# Antibody Fv design against a bacterial DUF3806 domain-containing protein

Target, a bacterial DUF3806 domain-containing protein: MKAQVTFETDFFQPVAGEEEKTNPGRFGQALAEWLQTQLRKRGVEVEGIIPEDFGWVVMVSRRPFMLWLGCGNTDGSTTEWSIFPVAEPSLLQRLFKPQTIRPAVDALWEHVKAIVPSIPLVRGITWE

Starting Fv, numbered sequentially along each chain: VH: QVQLVQSGAEVKKPGASVKVSCKASGYTFTDYWMNWVRQAPGQGLEWIGVINPEEDEFWLDQKFKDRVTITVDKSTSTAYMELSSLRSEDTAVYYCARKRQRRSPFDYWGQGTLVTVSS VL: EIVLTQSPATLSLSPGERATLSCRASESLSRPIGKFLNWFQQKPGQPPKLLIHAASSLHSGVPSRFSGSGSGTDFTLTISSLEPEDFAVYFCQQNLKYPPTFGGGTKVEIK

Co-folded model of the target and the binder:
């Protein structure tokens, strides 16, 4: 799955101390927290948010496979953001069928498509 | 200064098991993920698995799922990898390698442990 | 899993020459937030050493003669002027999706 969305907004600001968990110029905590809240309002279970070198992960599920949203800013920008979904094998090394991954990723992405336009001050939404 | 010191070389017969240790120092052990990667003689690198010591969360490559156990001992800052049902093609140098986050690069590696499987 | 194909397998060059090493991925490693491709150097009897992360970011202590570039599925490691200590094997590695995977390597050897 290679879906992604890029958009601009001034709504999400760097959080104090965030760059120490990611890297200098790599933000996304406010966006991840917002996504977690909006997904939960839509009935999607979200385990939490996790920092990464590129930004932040919204961890949706660890079973039967890992399903998450990556999110962050582009090139140090505090106004340009992107979100992309990822699915990958879980900690349980059971055989799972690839056909179960695609419907789950698509369902998650439909939620993202519904909530991204509702971001305050959002503009320039580009879906891929 | 960050150091990853691995246990010494092992010679094993087919069907046996081997447990390789990797003792970490110079950083907070639970702040970093620990990976295991192997390299057969003259070959490329093959990822085996990773463990997050903070949450005891791990992933294993499907190729090893039934034969590998990855564990940590937080009190000694030591990671372990046990490979069972050894075969001759398991002859390789086994490395531990740390990373800061789930998607970070492998920034420090142990010196390697040669495991030789011969009949 | 994501397959990485490196070329050439061997690059025979003299000190002072430019080395250009290629890594091709079976799917895009680029996202707007970053590029998920790393480069490692390995000398005989030693573990791999991180050179470049995020396609183009030099790891701490790596000389500026090393550079990385590329996007999508095509990535390049360049050594602008080879030093004697640069003759080694170089691996690319992706960290977008588990399992992380490595290329087969490019050996840079003295001509």

All structures here were computed, as was every judgment that an edit raised, lowered or preserved binding, and nothing was measured.

Candidate 1. With light-chain I33->Y and F36->Y in place, the target was predicted to be engaged far worse than by the parent, the starting design. In the parent, these CDR-L1 residues both lay against target F54. I33 also touched target G72 and F84, and its backbone hydrogen-bonded to target R26. The variant could not be placed reliably on the target. Larger, hydroxyl-bearing side chains may suit this hydrophobic patch poorly.

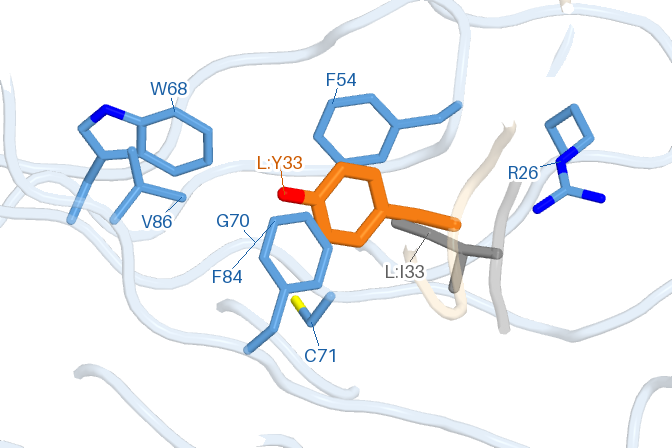
Light-chain I33->Y overlaid on the parent's pose near target R26, F54 and F84, with the old side chain gray, the new one orange and target residues blue. These views use one predicted model apiece and draw its polar contacts as dashes; only those that persist from model to model count as bonds in the text.

Candidate 2. Under light-chain I33->F and K97->A, predicted affinity went down. The edits put a ring in the patch around target F54 and shortened a CDR-L3 lysine that had only grazed target M1, V86 and E88. Again no dependable binding mode emerged. Since K97 did so little, the bulk at position 33 was the likelier cause, though it was not tested alone.

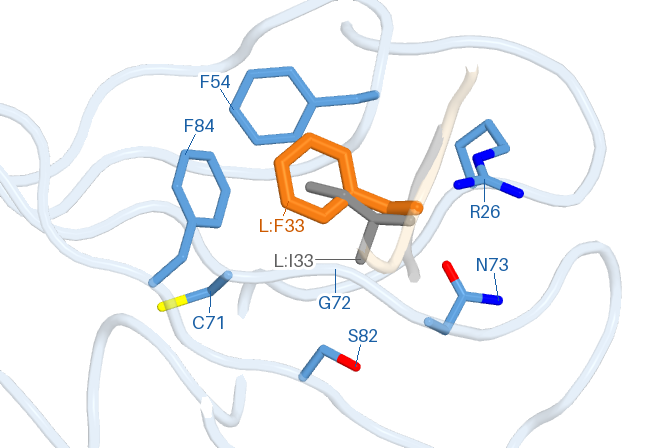
Light-chain I33->F with target R26, F54, G72 and F84.

Candidate 3. In the variant with heavy-chain W59->V, R100->E and Q101->Y, the binder's predicted hold was far weaker. W59 in CDR-H2 had covered target M66, E88 and L91. In CDR-H3, R100 had formed a salt bridge with target D53 and hydrogen bonds to target N23 and the backbone of E20, K21 and T22. Its neighbor Q101 had bonded to the target K21 backbone and leaned on E52. The variant's pose was too uncertain to read, but reversing a charge beside target D53 plausibly contributed.

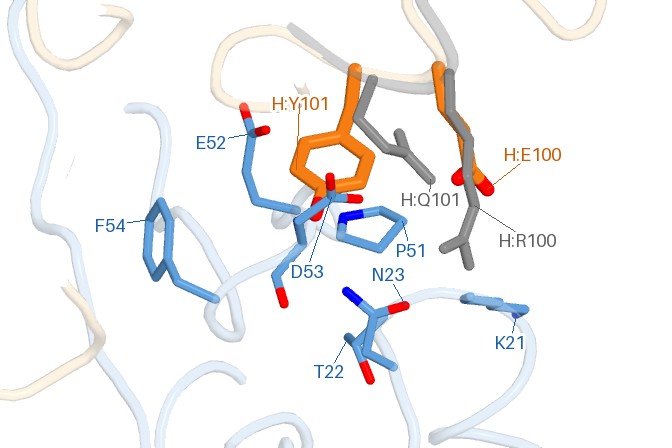
Heavy-chain Q101->Y and R100->E overlaid on the parent's pose near target K21, T22, N23, E52 and D53.

Candidate 4. With heavy-chain Q101->R alone in place, the target was predicted to be engaged far better than by the parent. Arginine kept the hydrogen bond to the target K21 backbone and the contact with E52, and also reached target P51. Its length and its positive charge near acidic target E52 and D53 probably helped, although it formed no salt bridge. This became the parent.

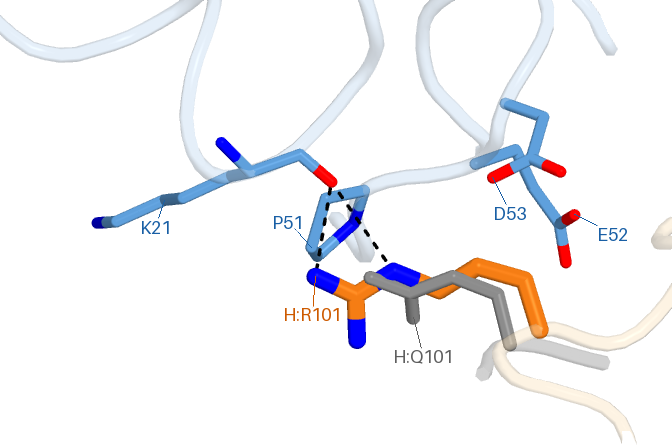
Heavy-chain Q101->R with target K21, P51, E52 and D53.

Candidate 5. Under heavy-chain R102->L, predicted affinity went down. This CDR-H3 arginine had paired with target E52 and rested on W68, despite lying near the like charge of target R62. Leucine kept only the backbone hydrogen bond to E52. Small gains elsewhere, such as heavy-chain W47 meeting target L91, apparently did not make up the loss in this background.

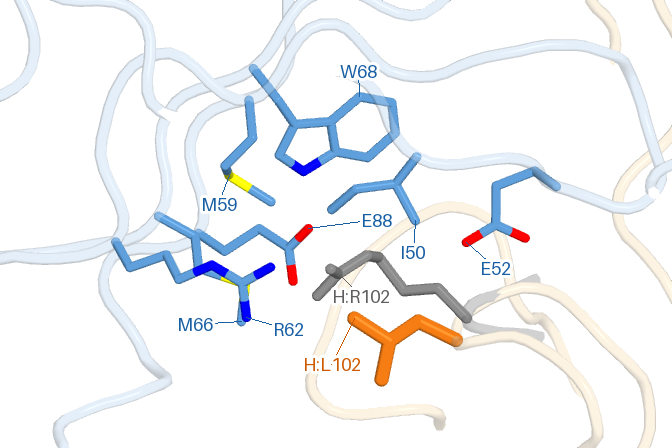
Heavy-chain R102->L with target E52, R62, M66 and W68.

Candidate 6. In the variant combining heavy-chain R102->L with light-chain Y98->N, the predicted hold was stronger. L102 again bonded to target E52 through its backbone and now touched target M66. In CDR-L3, Y98 had merely rested against target E88, whereas N98 added hydrogen bonds to it from backbone and side chain. As R102->L alone had done worse, Y98->N made the difference, perhaps because removing the ring let the loop settle against E88. Both edits were carried forward.

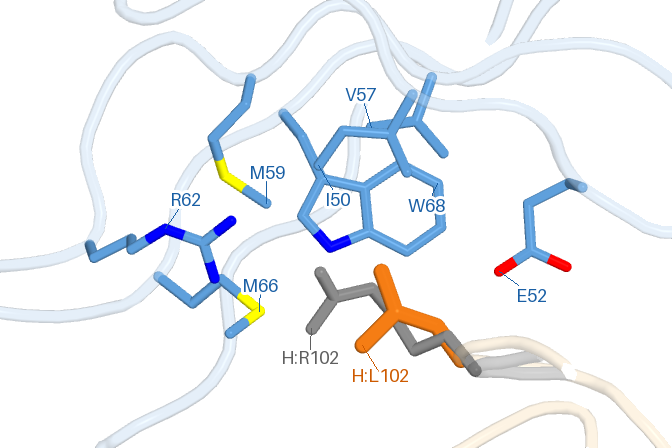
Heavy-chain R102->L with target E52, M59, R62, M66 and W68.

Candidate 7. With heavy-chain F58->V and light-chain F36->L in place, the target was predicted to be engaged far worse than by the parent. Position 58 in CDR-H2 simply traded target L92 for L91. Light-chain L36, however, lost the contact that phenylalanine had made with target F54. That lost aromatic packing was the more probable cause.

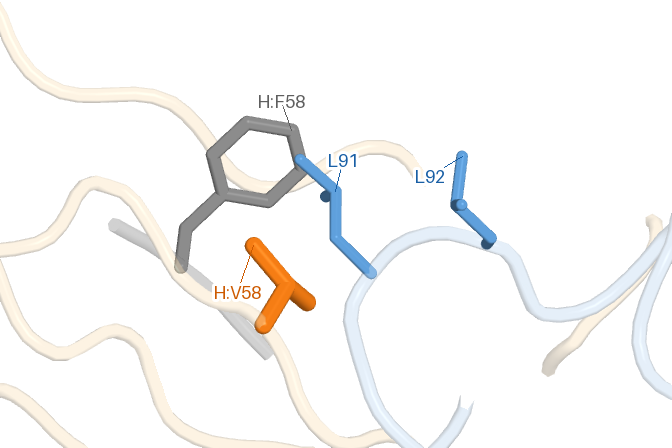
Heavy-chain F58->V with target L91 and L92.

Candidate 8. Under heavy-chain W33->F and light-chain G34->A, predicted affinity went up. Heavy-chain position 33 in CDR-H1 had no lasting target contact before or after. Light-chain A34 brought a methyl group against target F54, where glycine had offered nothing. Heavy-chain R101 also gained packing on target K21, while heavy-chain L102 lost its bond to target E52. Filling a small gap beside F54 may explain the gain, but neither edit was isolated. Both entered the parent.

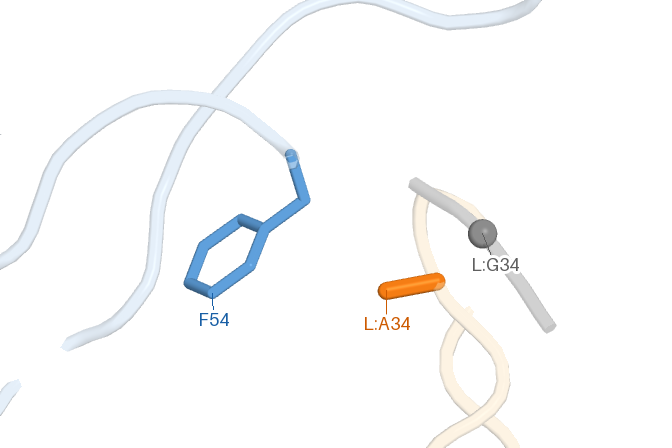
Light-chain G34->A with target F54.

Candidate 9. In the variant with heavy-chain F58->T and light-chain P100->F, the predicted hold was essentially unchanged. Heavy-chain F58 no longer made steady contact in this parent, and threonine only brushed target L91. Light-chain position 100 in CDR-L3 stayed clear of the target with either residue. The parent was retained.

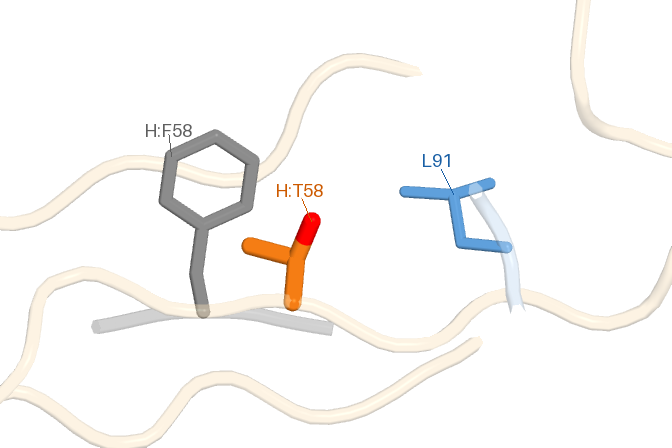
Heavy-chain F58->T with target L91.

Candidate 10. With heavy-chain R100->Y and light-chain I33->F in place, the target was predicted to be engaged far worse than by the parent. Of the arginine's polar network, heavy-chain Y100 kept only the bond to the target E20 backbone, and the salt bridge to D53 was gone. Light-chain F33 still lay on target F54 and F84 but lost the backbone hydrogen bond to R26. Either loss could have driven the drop.

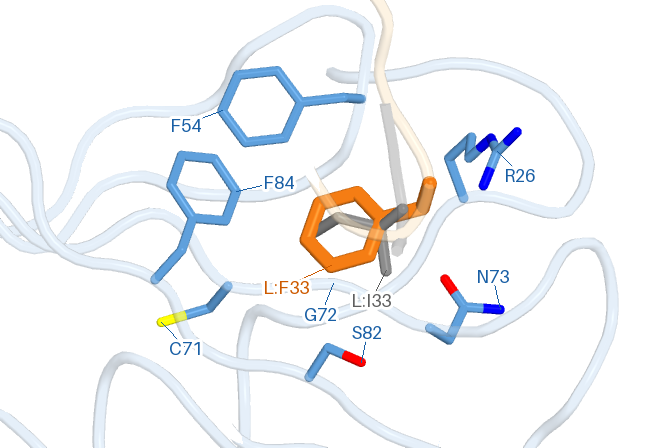
Light-chain I33->F with target R26, F54, C71, G72 and F84.

Candidate 11. Under heavy-chain D56->G and light-chain H59->A, predicted affinity held steady. Neither position, in CDR-H2 and CDR-L2 respectively, engaged the target before or after. A new contact between heavy-chain K65 and target R94 brought no evident benefit, and the edits were not kept.

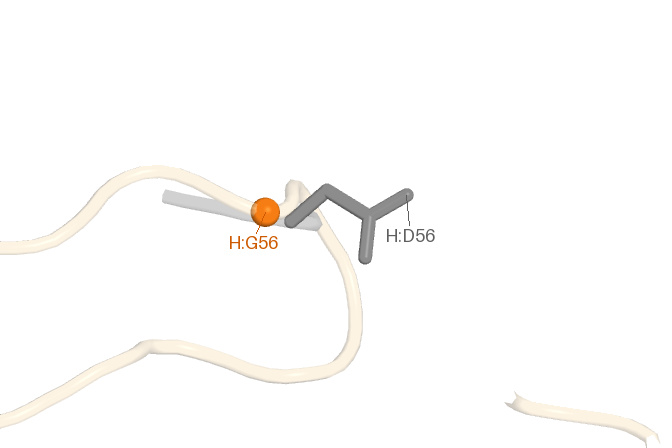
Heavy-chain D56->G, with no target residue close enough to draw.

Candidate 12. In the variant with light-chain F36->G and P99->S, the predicted hold was far weaker. F36 had spanned target F54 and F84, and glycine reached neither. P99 in CDR-L3 gave up only a glancing contact with target L91. As in candidate 7, removing the ring at position 36 looked like the main cost, although losing the proline may also have loosened its loop.

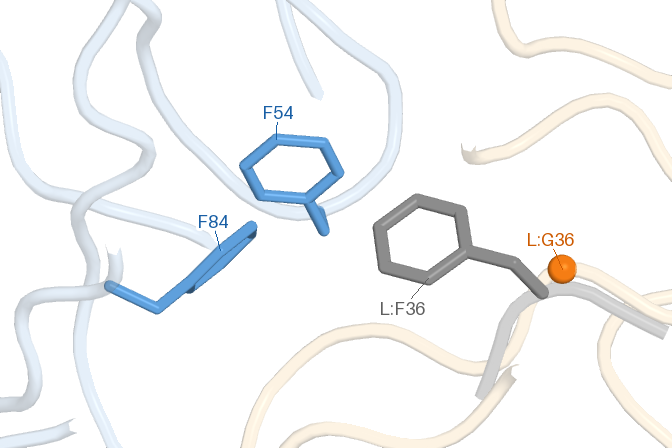
Light-chain F36->G with target F54 and F84.

Candidate 13. With heavy-chain E57->Q and light-chain N98->S in place, the target was predicted to be engaged about as well as by the parent. Heavy-chain Q57 in CDR-H2 lost the salt bridge to target R62 and only skimmed L92, which suggested that the bridge was dispensable. Light-chain S98 lost contact with target L91 but preserved asparagine's hydrogen bonds to E88. The parent stayed.

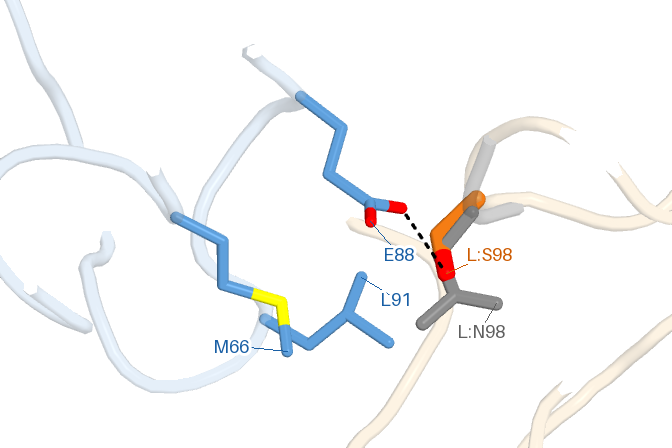
Light-chain N98->S with target M66, E88 and L91.

Candidate 14. Under heavy-chain F106->M with light-chain N98->I and P100->F, predicted affinity went up. Heavy-chain position 106 in CDR-H3 and light-chain position 100 made no steady target contact before or after. Light-chain I98 kept the backbone hydrogen bond to target E88 but lost the side-chain bond and the contact with L91. The contacts did not explain the gain, and no single edit could be credited. All three were kept.

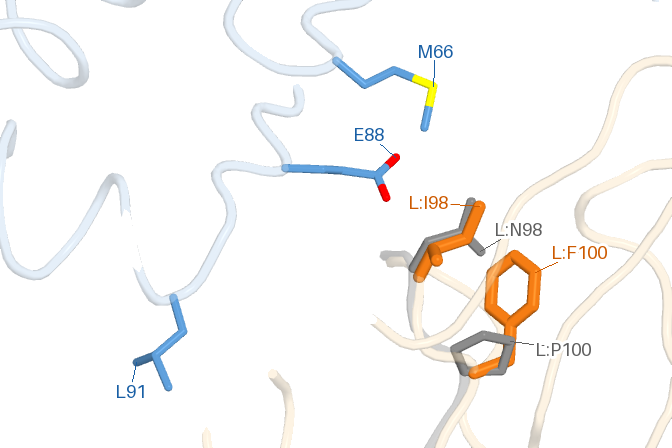
Light-chain N98->I and P100->F with target M66, E88 and L91.

Candidate 14 was the best design overall, with a confidently modelled interface and far stronger predicted binding than the start. It carried heavy-chain W33->F, Q101->R, R102->L and F106->M, and light-chain G34->A, Y98->I and P100->F.

Final Fv: VH: QVQLVQSGAEVKKPGASVKVSCKASGYTFTDYFMNWVRQAPGQGLEWIGVINPEEDEFWLDQKFKDRVTITVDKSTSTAYMELSSLRSEDTAVYYCARKRRLRSPMDYWGQGTLVTVSS VL: EIVLTQSPATLSLSPGERATLSCRASESLSRPIAKFLNWFQQKPGQPPKLLIHAASSLHSGVPSRFSGSGSGTDFTLTISSLEPEDFAVYFCQQNLKIPFTFGGGTKVEIK

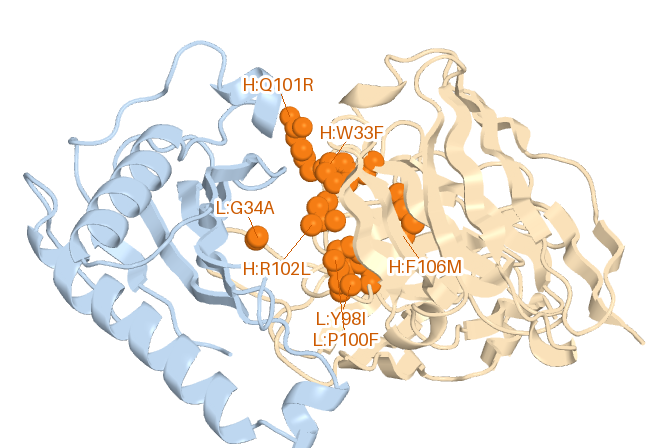
The final complex, with the target pale blue, the binder pale orange and side chains that differ from the start as orange spheres.

Against this target, the predictions favored arginines in CDR-H3 facing an acidic surface. Heavy-chain R100 tied target D53 to the E20–N23 stretch, R101 lay along target K21, P51 and E52, and the unedited R103 bridged target E52 and E88. They also favored close hydrophobic packing around target F54 and F84, with isoleucine at light-chain 33, alanine at 34 and phenylalanine at 36. At light-chain 98, asparagine, serine and isoleucine all served, sharing a backbone hydrogen bond to target E88.

The predictions disfavored designs that replaced heavy-chain R100, put a ring at light-chain 33 or changed light-chain F36, although each of those edits came with others. Leucine at heavy-chain 102 was unfavorable while light-chain 98 remained tyrosine.